Researcher: The binder, a nanobody, covers a patch of the circadian clock protein KaiB where a helix lies beside a strand and nearby loops.

The target sequence is: MTADALSLRLYVAGDGPNSREAIANLEAIRRDYLAVPCEVEIIDVFETPQRALEEGVLLTPMLVVERAGSREMIVGSLSEPGRVLARIGLGRGAGP

The starting nanobody is: QVQLQESGGGLVQPGGSLRLSCAASGDIRSLFSLGWYRQSPGKQRELVATIYGEIGTNHVYSVKGRFTISRENAKNAWYLQMNSLKPEDTGVYYCHAKDYDRVDSWGQGTQVTVSS

Co-folded model of the target and the binder:
Amino acid sequence: MTADALSLRLYVAGDGPNSREAIANLEAIRRDYLAVPCEVEIIDVFETPQRALEEGVLLTPMLVVERAGSREMIVGSLSEPGRVLARIGLGRGAGP
Amino acid sequence: QVQLQESGGGLVQPGGSLRLSCAASGDIRSLFSLGWYRQSPGKQRELVATIYGEIGTNHVYSVKGRFTISRENAKNAWYLQMNSLKPEDTGVYYCHAKDYDRVDSWGQGTQVTVSS
Repeated sequence: MTADALSLRLYVAGDGPNSREAIANLEAIRRDYLAVPCEVEIIDVFETPQRALEEGVLLTPMLVVERAGSREMIVGSLSEPGRVLARIGLGRGAGP
Repeated sequence: QVQLQESGGGLVQPGGSLRLSCAASGDIRSLFSLGWYRQSPGKQRELVATIYGEIGTNHVYSVKGRFTISRENAKNAWYLQMNSLKPEDTGVYYCHAKDYDRVDSWGQGTQVTVSS
């Protein structure tokens, strides 16, 4: 087990605008707010549907955040980085 | 469209490794996705791995942990490192790109054969 085991899996459906927005927003979040190395996967459910089925992903876009044995799912295109970071415990400010 | 050319295929024994390269005629930073597909004998063409932008990858389950896709912007190229090869990995491997206007570009394919 590594000390910095943050894993991000973004599920999208094809290459449409919602998918492209989610991918772009995740890139910005990683670039601007995440200081630690993390594994990032982008899963297109039209290309690899079994990945979504096995993980129980029923809506896209969906970000699955896994860290130290805990797992969170965040629905949508990730347009508000502060809300995303707060949900995964990396944001600043008062708690939930 | 960008023109794509694969290289690096060949014959290899089970358990061996190969590295495929895809060279593009233009700046790959302008592409939405960069990928590899394969077509095994008697089967339809299937996704192997994709890079989206500079950040994320997708791999089909049968190659996850064994194959790694990577990109090299300075050379306008991307790669598929294939380790722990199995006979079922035999097939023609095609590089693929999609630009931000949803235009697909395909290479002509390179043969990978995994056999004793």

What meets that patch?

Modeller: All structures and outcomes here are computed, and none is measured. Numbering runs sequentially along each chain, with no antibody scheme. The binder's Phe32, in CDR1, rests on the target's Asp15, Arg20 and Ile23. CDR2 spans the helix and strand, while CDR3 reaches Asp15 and Arg20.

Researcher: The first round is G56T, in CDR2, where the glycine only grazes the target's Val40 and Ile42. What happens?

Modeller: It is predicted to bind more tightly, and becomes the parent sequence. Thr56 itself just brushes Val40 and Glu41, but the binder's Ile55 and Thr57 now pack on Glu41. Thr57 trades its backbone-to-backbone hydrogen bond with Ile42 for another to that residue's backbone. Ile55 loses its packing on Arg30, and Asn58 its bond to Thr48. Threonine probably resettles the loop along the strand.

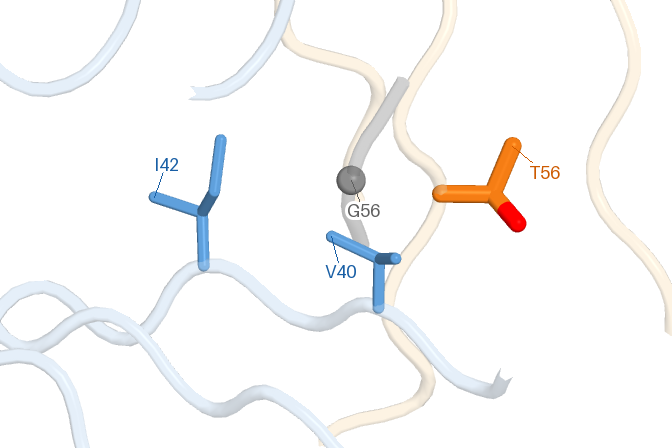
G56T is shown near the target's Val40 and Ile42, with the old side chain gray, the new one orange and target residues blue. Throughout, dashed lines are the polar contacts of just the one model drawn; some don't hold up in repeat predictions, and the text doesn't count them.

Researcher: Next come E54R, N58K and H59S, all in CDR2. Glu54 has backbone hydrogen bonds with the target's Glu27 and Arg30, Asn58 skims Glu41 and Arg51, and His59 rests on Thr48.

Modeller: Predicted binding is far weaker, with no reliable placement. Added positive charge near the target's arginines may be unwelcome, but the swaps cannot be separated.

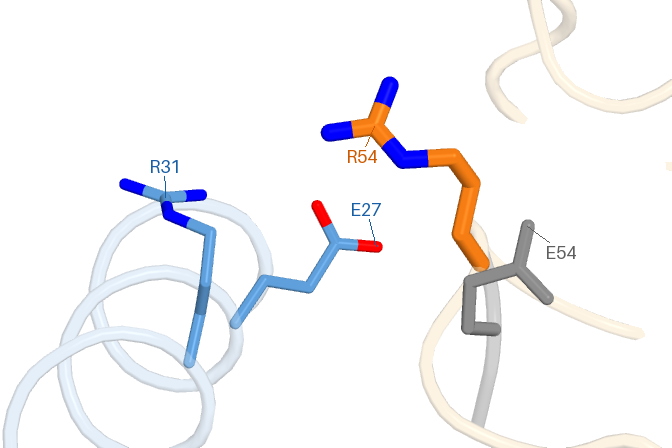
E54R is shown with the target's Glu27 and Arg31.

Researcher: What about Y52F, T57H and N58K? Tyr52 lies against the target's Ile23 and Ile42, Thr57 holds Glu41 and the Ile42 backbone, and Asn58 makes only light contact.

Modeller: This trio is expected to bind far more weakly, and its position is uncertain. Histidine may fit poorly against the strand, though either other swap could be responsible.

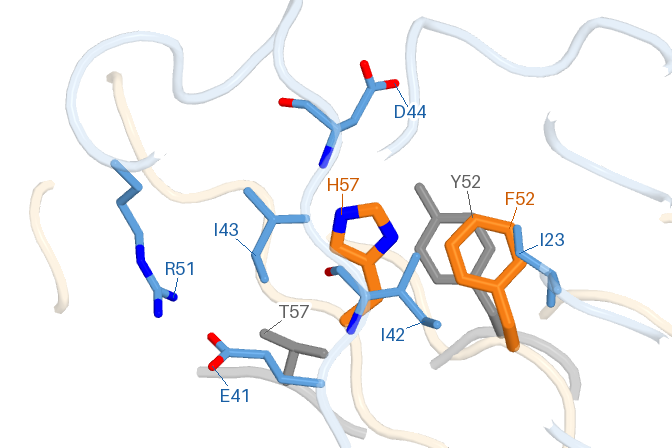
T57H and Y52F appear with target residues including Ile23, Glu41 and Ile42.

Researcher: And T56A alone, given how lightly Thr56 touches Val40 and Glu41?

Modeller: It is predicted to bind far more weakly, with no dependable pose. Such faint contacts don't explain that, so the effect may lie in loop shape.

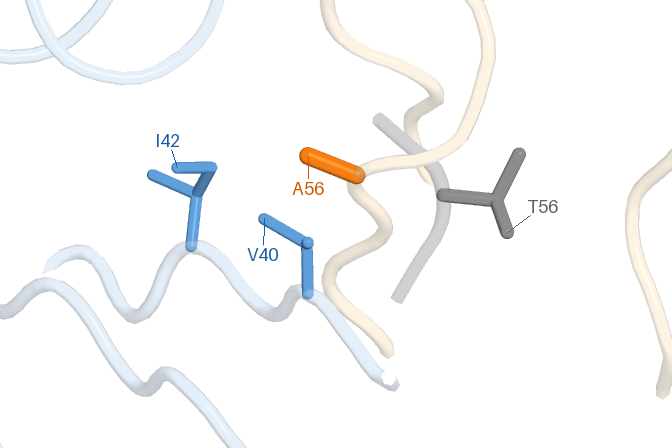
T56A is shown beside the target's Val40 and Ile42.

Researcher: T56S replaces the same threonine at the strand's edge. How does it fare?

Modeller: Predicted binding is about unchanged, and the parent sequence keeps Thr56. Serine brushes the same two residues. The shared hydroxyl, absent from alanine, may support a loop shape that flexible glycine can partly reach.

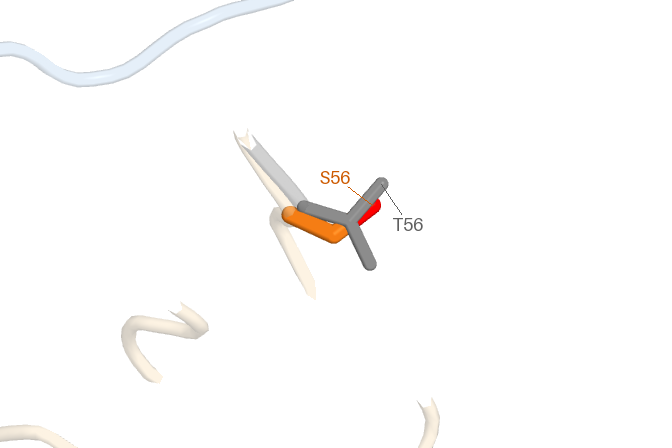
T56S is shown, with no target residue near enough to draw.

Researcher: Does T56D, at that same spot by Val40 and Glu41, change things?

Modeller: Yes, it is predicted to bind far more weakly, and no trustworthy complex emerges. Polarity alone seems insufficient, and the target's Glu41 may repel the carboxylate.

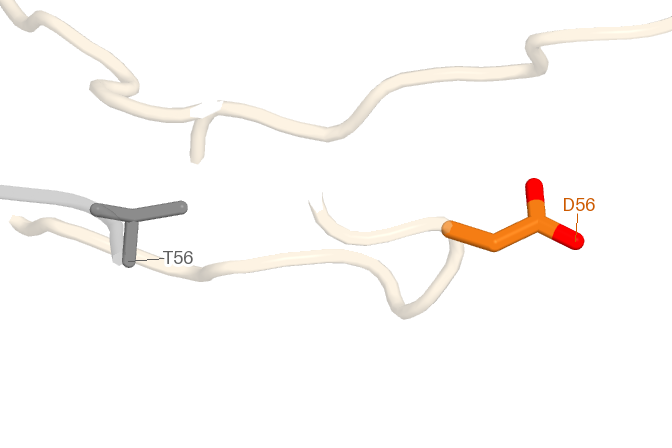
The T56D variant is laid onto the parent's pose, with no target residue close enough to draw.

Researcher: Now N58H, where asparagine sits at the fringe of the target's Glu41 and Arg51.

Modeller: The prediction is weaker binding. His58 gains a backbone hydrogen bond with Arg51, and the binder's Thr57 now packs on Ile42, so the contacts don't account for the decline.

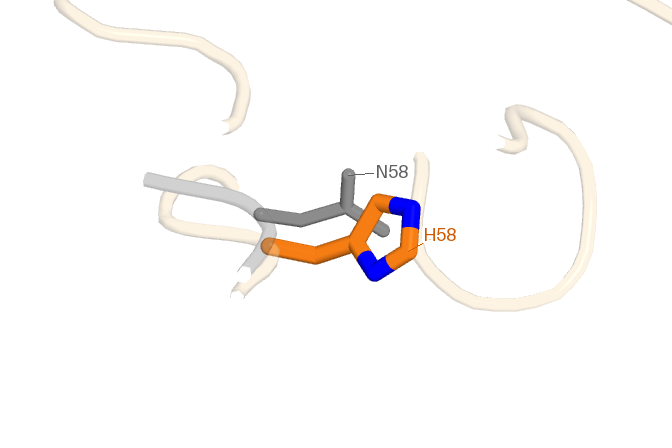
N58H is shown, with no target residue within drawing range.

Researcher: Take F32M, Y100F and D101N together. Phe32 covers the target's Asp15, Arg20 and Ile23. In CDR3, Tyr100 packs on Arg20 and has a backbone hydrogen bond with it, while Asp101 grazes it.

Modeller: They are predicted to bind far more weakly, without a settled pose. All three border Arg20. Losing the ring at 32 may matter, but nothing isolates it.

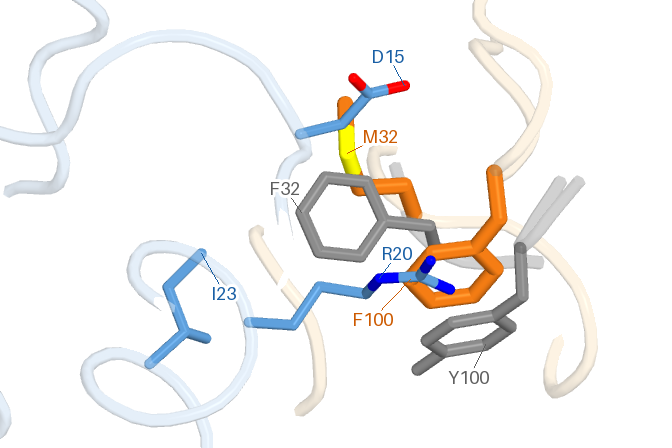
F32M and Y100F appear with the target's Asp15, Arg20 and Ile23.

Researcher: What does I55Q do? Ile55, in CDR2, nestles among the target's Leu26, Glu27, Val40, Glu41 and Ile42.

Modeller: Far weaker binding is predicted, and the nanobody cannot be placed with confidence. A polar amide probably suits this partly greasy groove between helix and strand poorly.

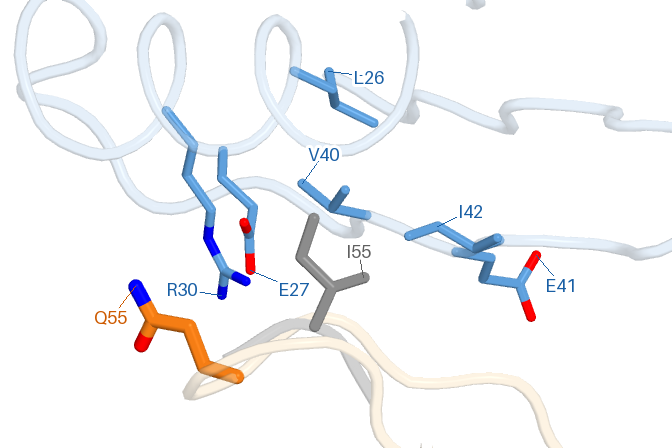
I55Q is laid onto the parent's pose among target residues including Leu26, Val40 and Ile42.

Researcher: Consider F32I, G53I and D101W. Phe32 sits on the target's Asp15, Arg20 and Ile23, Gly53 is just within reach of Glu27, and Asp101 of Arg20.

Modeller: This variant is expected to bind far more weakly, with no convincing arrangement. It removes one ring and adds bulk in two loops, either of which could spoil the fit.

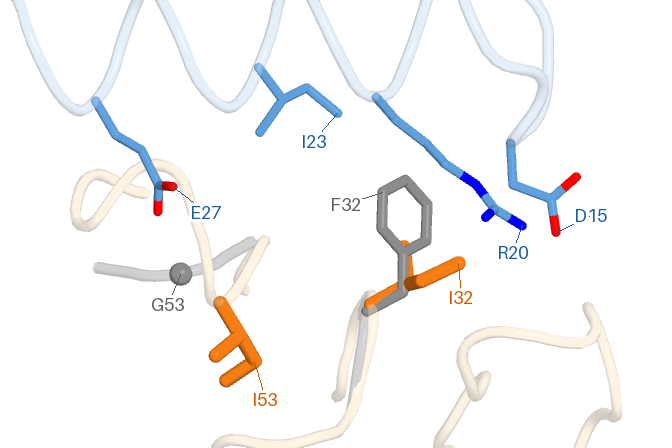
F32I and G53I are laid onto the parent's pose by the target's Asp15, Arg20, Ile23 and Glu27.

Researcher: And I55L, replacing the isoleucine that lies between the target's Leu26 and Ile42?

Modeller: Leucine is predicted to bind more weakly. It keeps Glu27, Val40 and Ile42 and adds Arg30, but loses Leu26 and Glu41. The groove appears to select for shape as well as hydrophobicity.

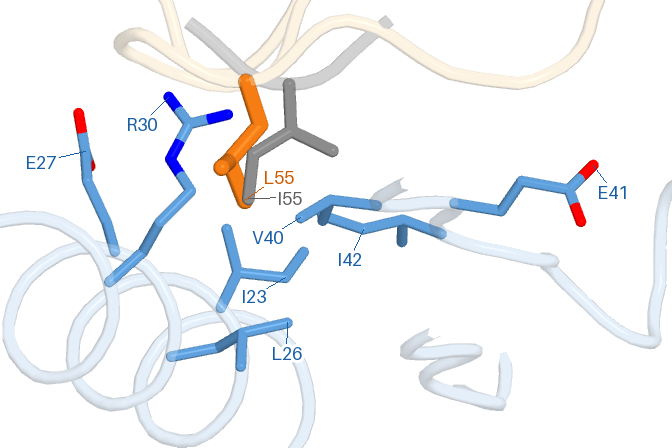
I55L is shown with target residues including Leu26, Arg30, Val40 and Ile42.

Researcher: Next are T57P, Y100M and D101G. Thr57 bonds to the target's Ile42 backbone, Tyr100 leans on Arg20, and Asp101 skirts it.

Modeller: Modelled binding is far weaker, and the pose is unresolved. Proline has neither a hydroxyl nor a backbone NH to offer the strand, although the CDR3 swaps may contribute.

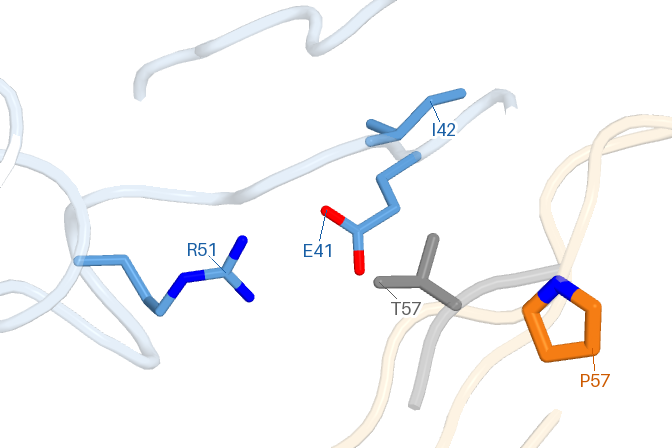
T57P is shown with the target's Glu41, Ile42 and Arg51.

Researcher: How about F32L, Y52F and R102D? Phe32 and Tyr52 both touch the target's Ile23. Arg102, in CDR3, forms a salt bridge with Asp15 but lies near the like-charged Arg20.

Modeller: The set is predicted to bind far more weakly, with no credible docking. Aspartate could repel Asp15, and leucine offers less surface than phenylalanine, but the cause remains open.

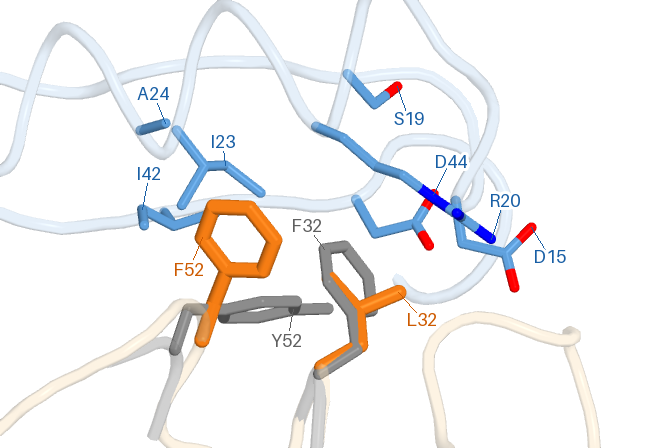
Y52F and F32L are laid onto the parent's pose near target residues including Arg20, Ile23 and Ile42.

Researcher: Then T56Y, T57I and R102N? The two threonines line the target's strand at Glu41, and Arg102 pairs with Asp15.

Modeller: These are expected to bind far more weakly, and their placement is unclear. Both small hydroxyl residues go, and the salt bridge too, so no single swap can be blamed.

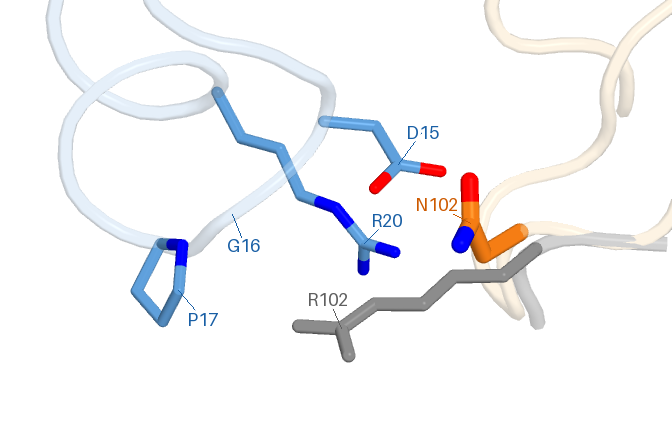
R102N is laid onto the parent's pose near the target's Asp15, Pro17 and Arg20.

Researcher: What of F32W, D101G and R102Y? The old residues all gather around the target's Asp15 and Arg20, with Phe32 also on Ile23.

Modeller: This combination is predicted to bind far more tightly, and is the new parent sequence. Trp32 keeps the phenylalanine's contacts and adds Gly14 and Ser19. Tyr102 gives up the salt bridge, but packs on Gly14, Asp15 and Phe46 and hydrogen bonds to Asp44. Gly101 just brushes Asp15. Broader aromatic coverage and relief of repulsion with Arg20 are plausible reasons, though the credit belongs to the group.

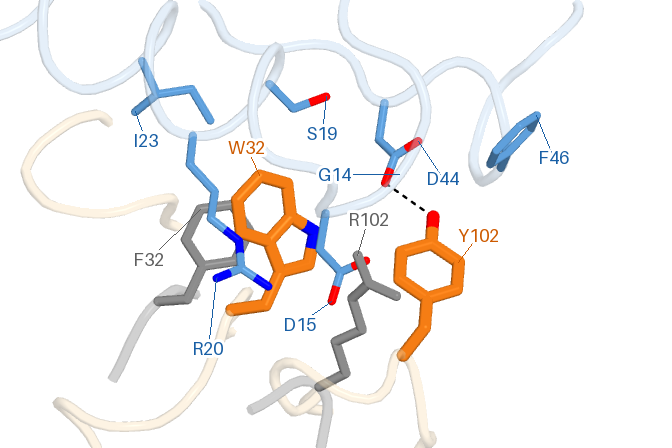
F32W and R102Y appear with target residues including Gly14, Asp15, Ser19, Asp44 and Phe46.

Researcher: And T57S, where threonine packs on the target's Glu41 and bonds to the Ile42 backbone?

Modeller: Serine is predicted to bind more weakly than this parent. It retains both contacts, but the neighboring Ile55 loses its packing on Glu41. Threonine's methyl group may help brace the loop.

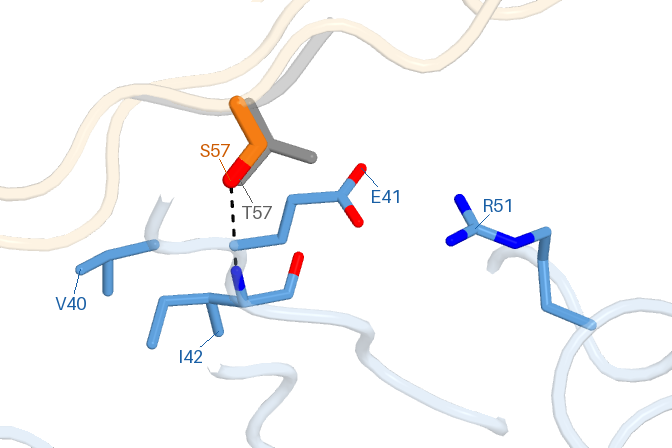
T57S is shown with the target's Val40, Glu41, Ile42 and Arg51.

Researcher: Which design comes out best overall?

Modeller: The one carrying F32W, G56T, D101G and R102Y. It is predicted to bind far more tightly than the start, with a confidently modelled interface.

Its sequence is: QVQLQESGGGLVQPGGSLRLSCAASGDIRSLWSLGWYRQSPGKQRELVATIYGEITTNHVYSVKGRFTISRENAKNAWYLQMNSLKPEDTGVYYCHAKDYGYVDSWGQGTQVTVSS

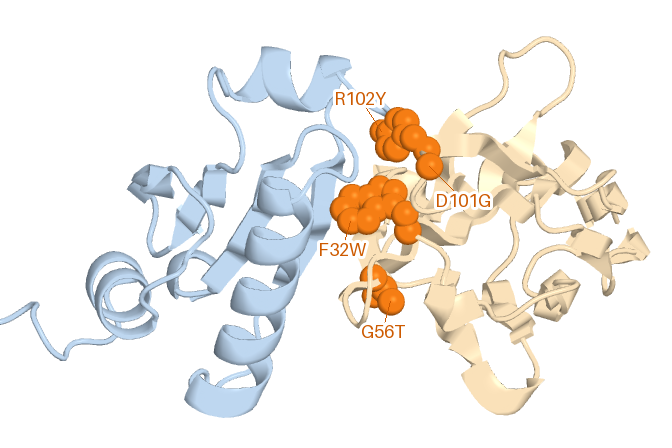
The final complex shows the target in pale blue, the binder in pale orange and the changed side chains as orange spheres.

Researcher: So what does this target want from a binder?

Modeller: The predictions favor large aromatics at binder positions 32 and 102 around the target's Gly14 and Asp15, so far only together with Gly101. They favor isoleucine at 55 in the groove, threonine or serine at 56, and threonine at 57 against the strand. The best design also keeps Tyr52 on Ile23 and Ile42, Tyr100 on Arg20, and framework Lys64 paired with Glu39 and Glu41, though none is changed alone. They argue against glutamine or leucine at 55, alanine or aspartate at 56, serine at 57 and histidine at 58. Non-aromatic residues at 32 also look risky, although that evidence comes only from combined swaps.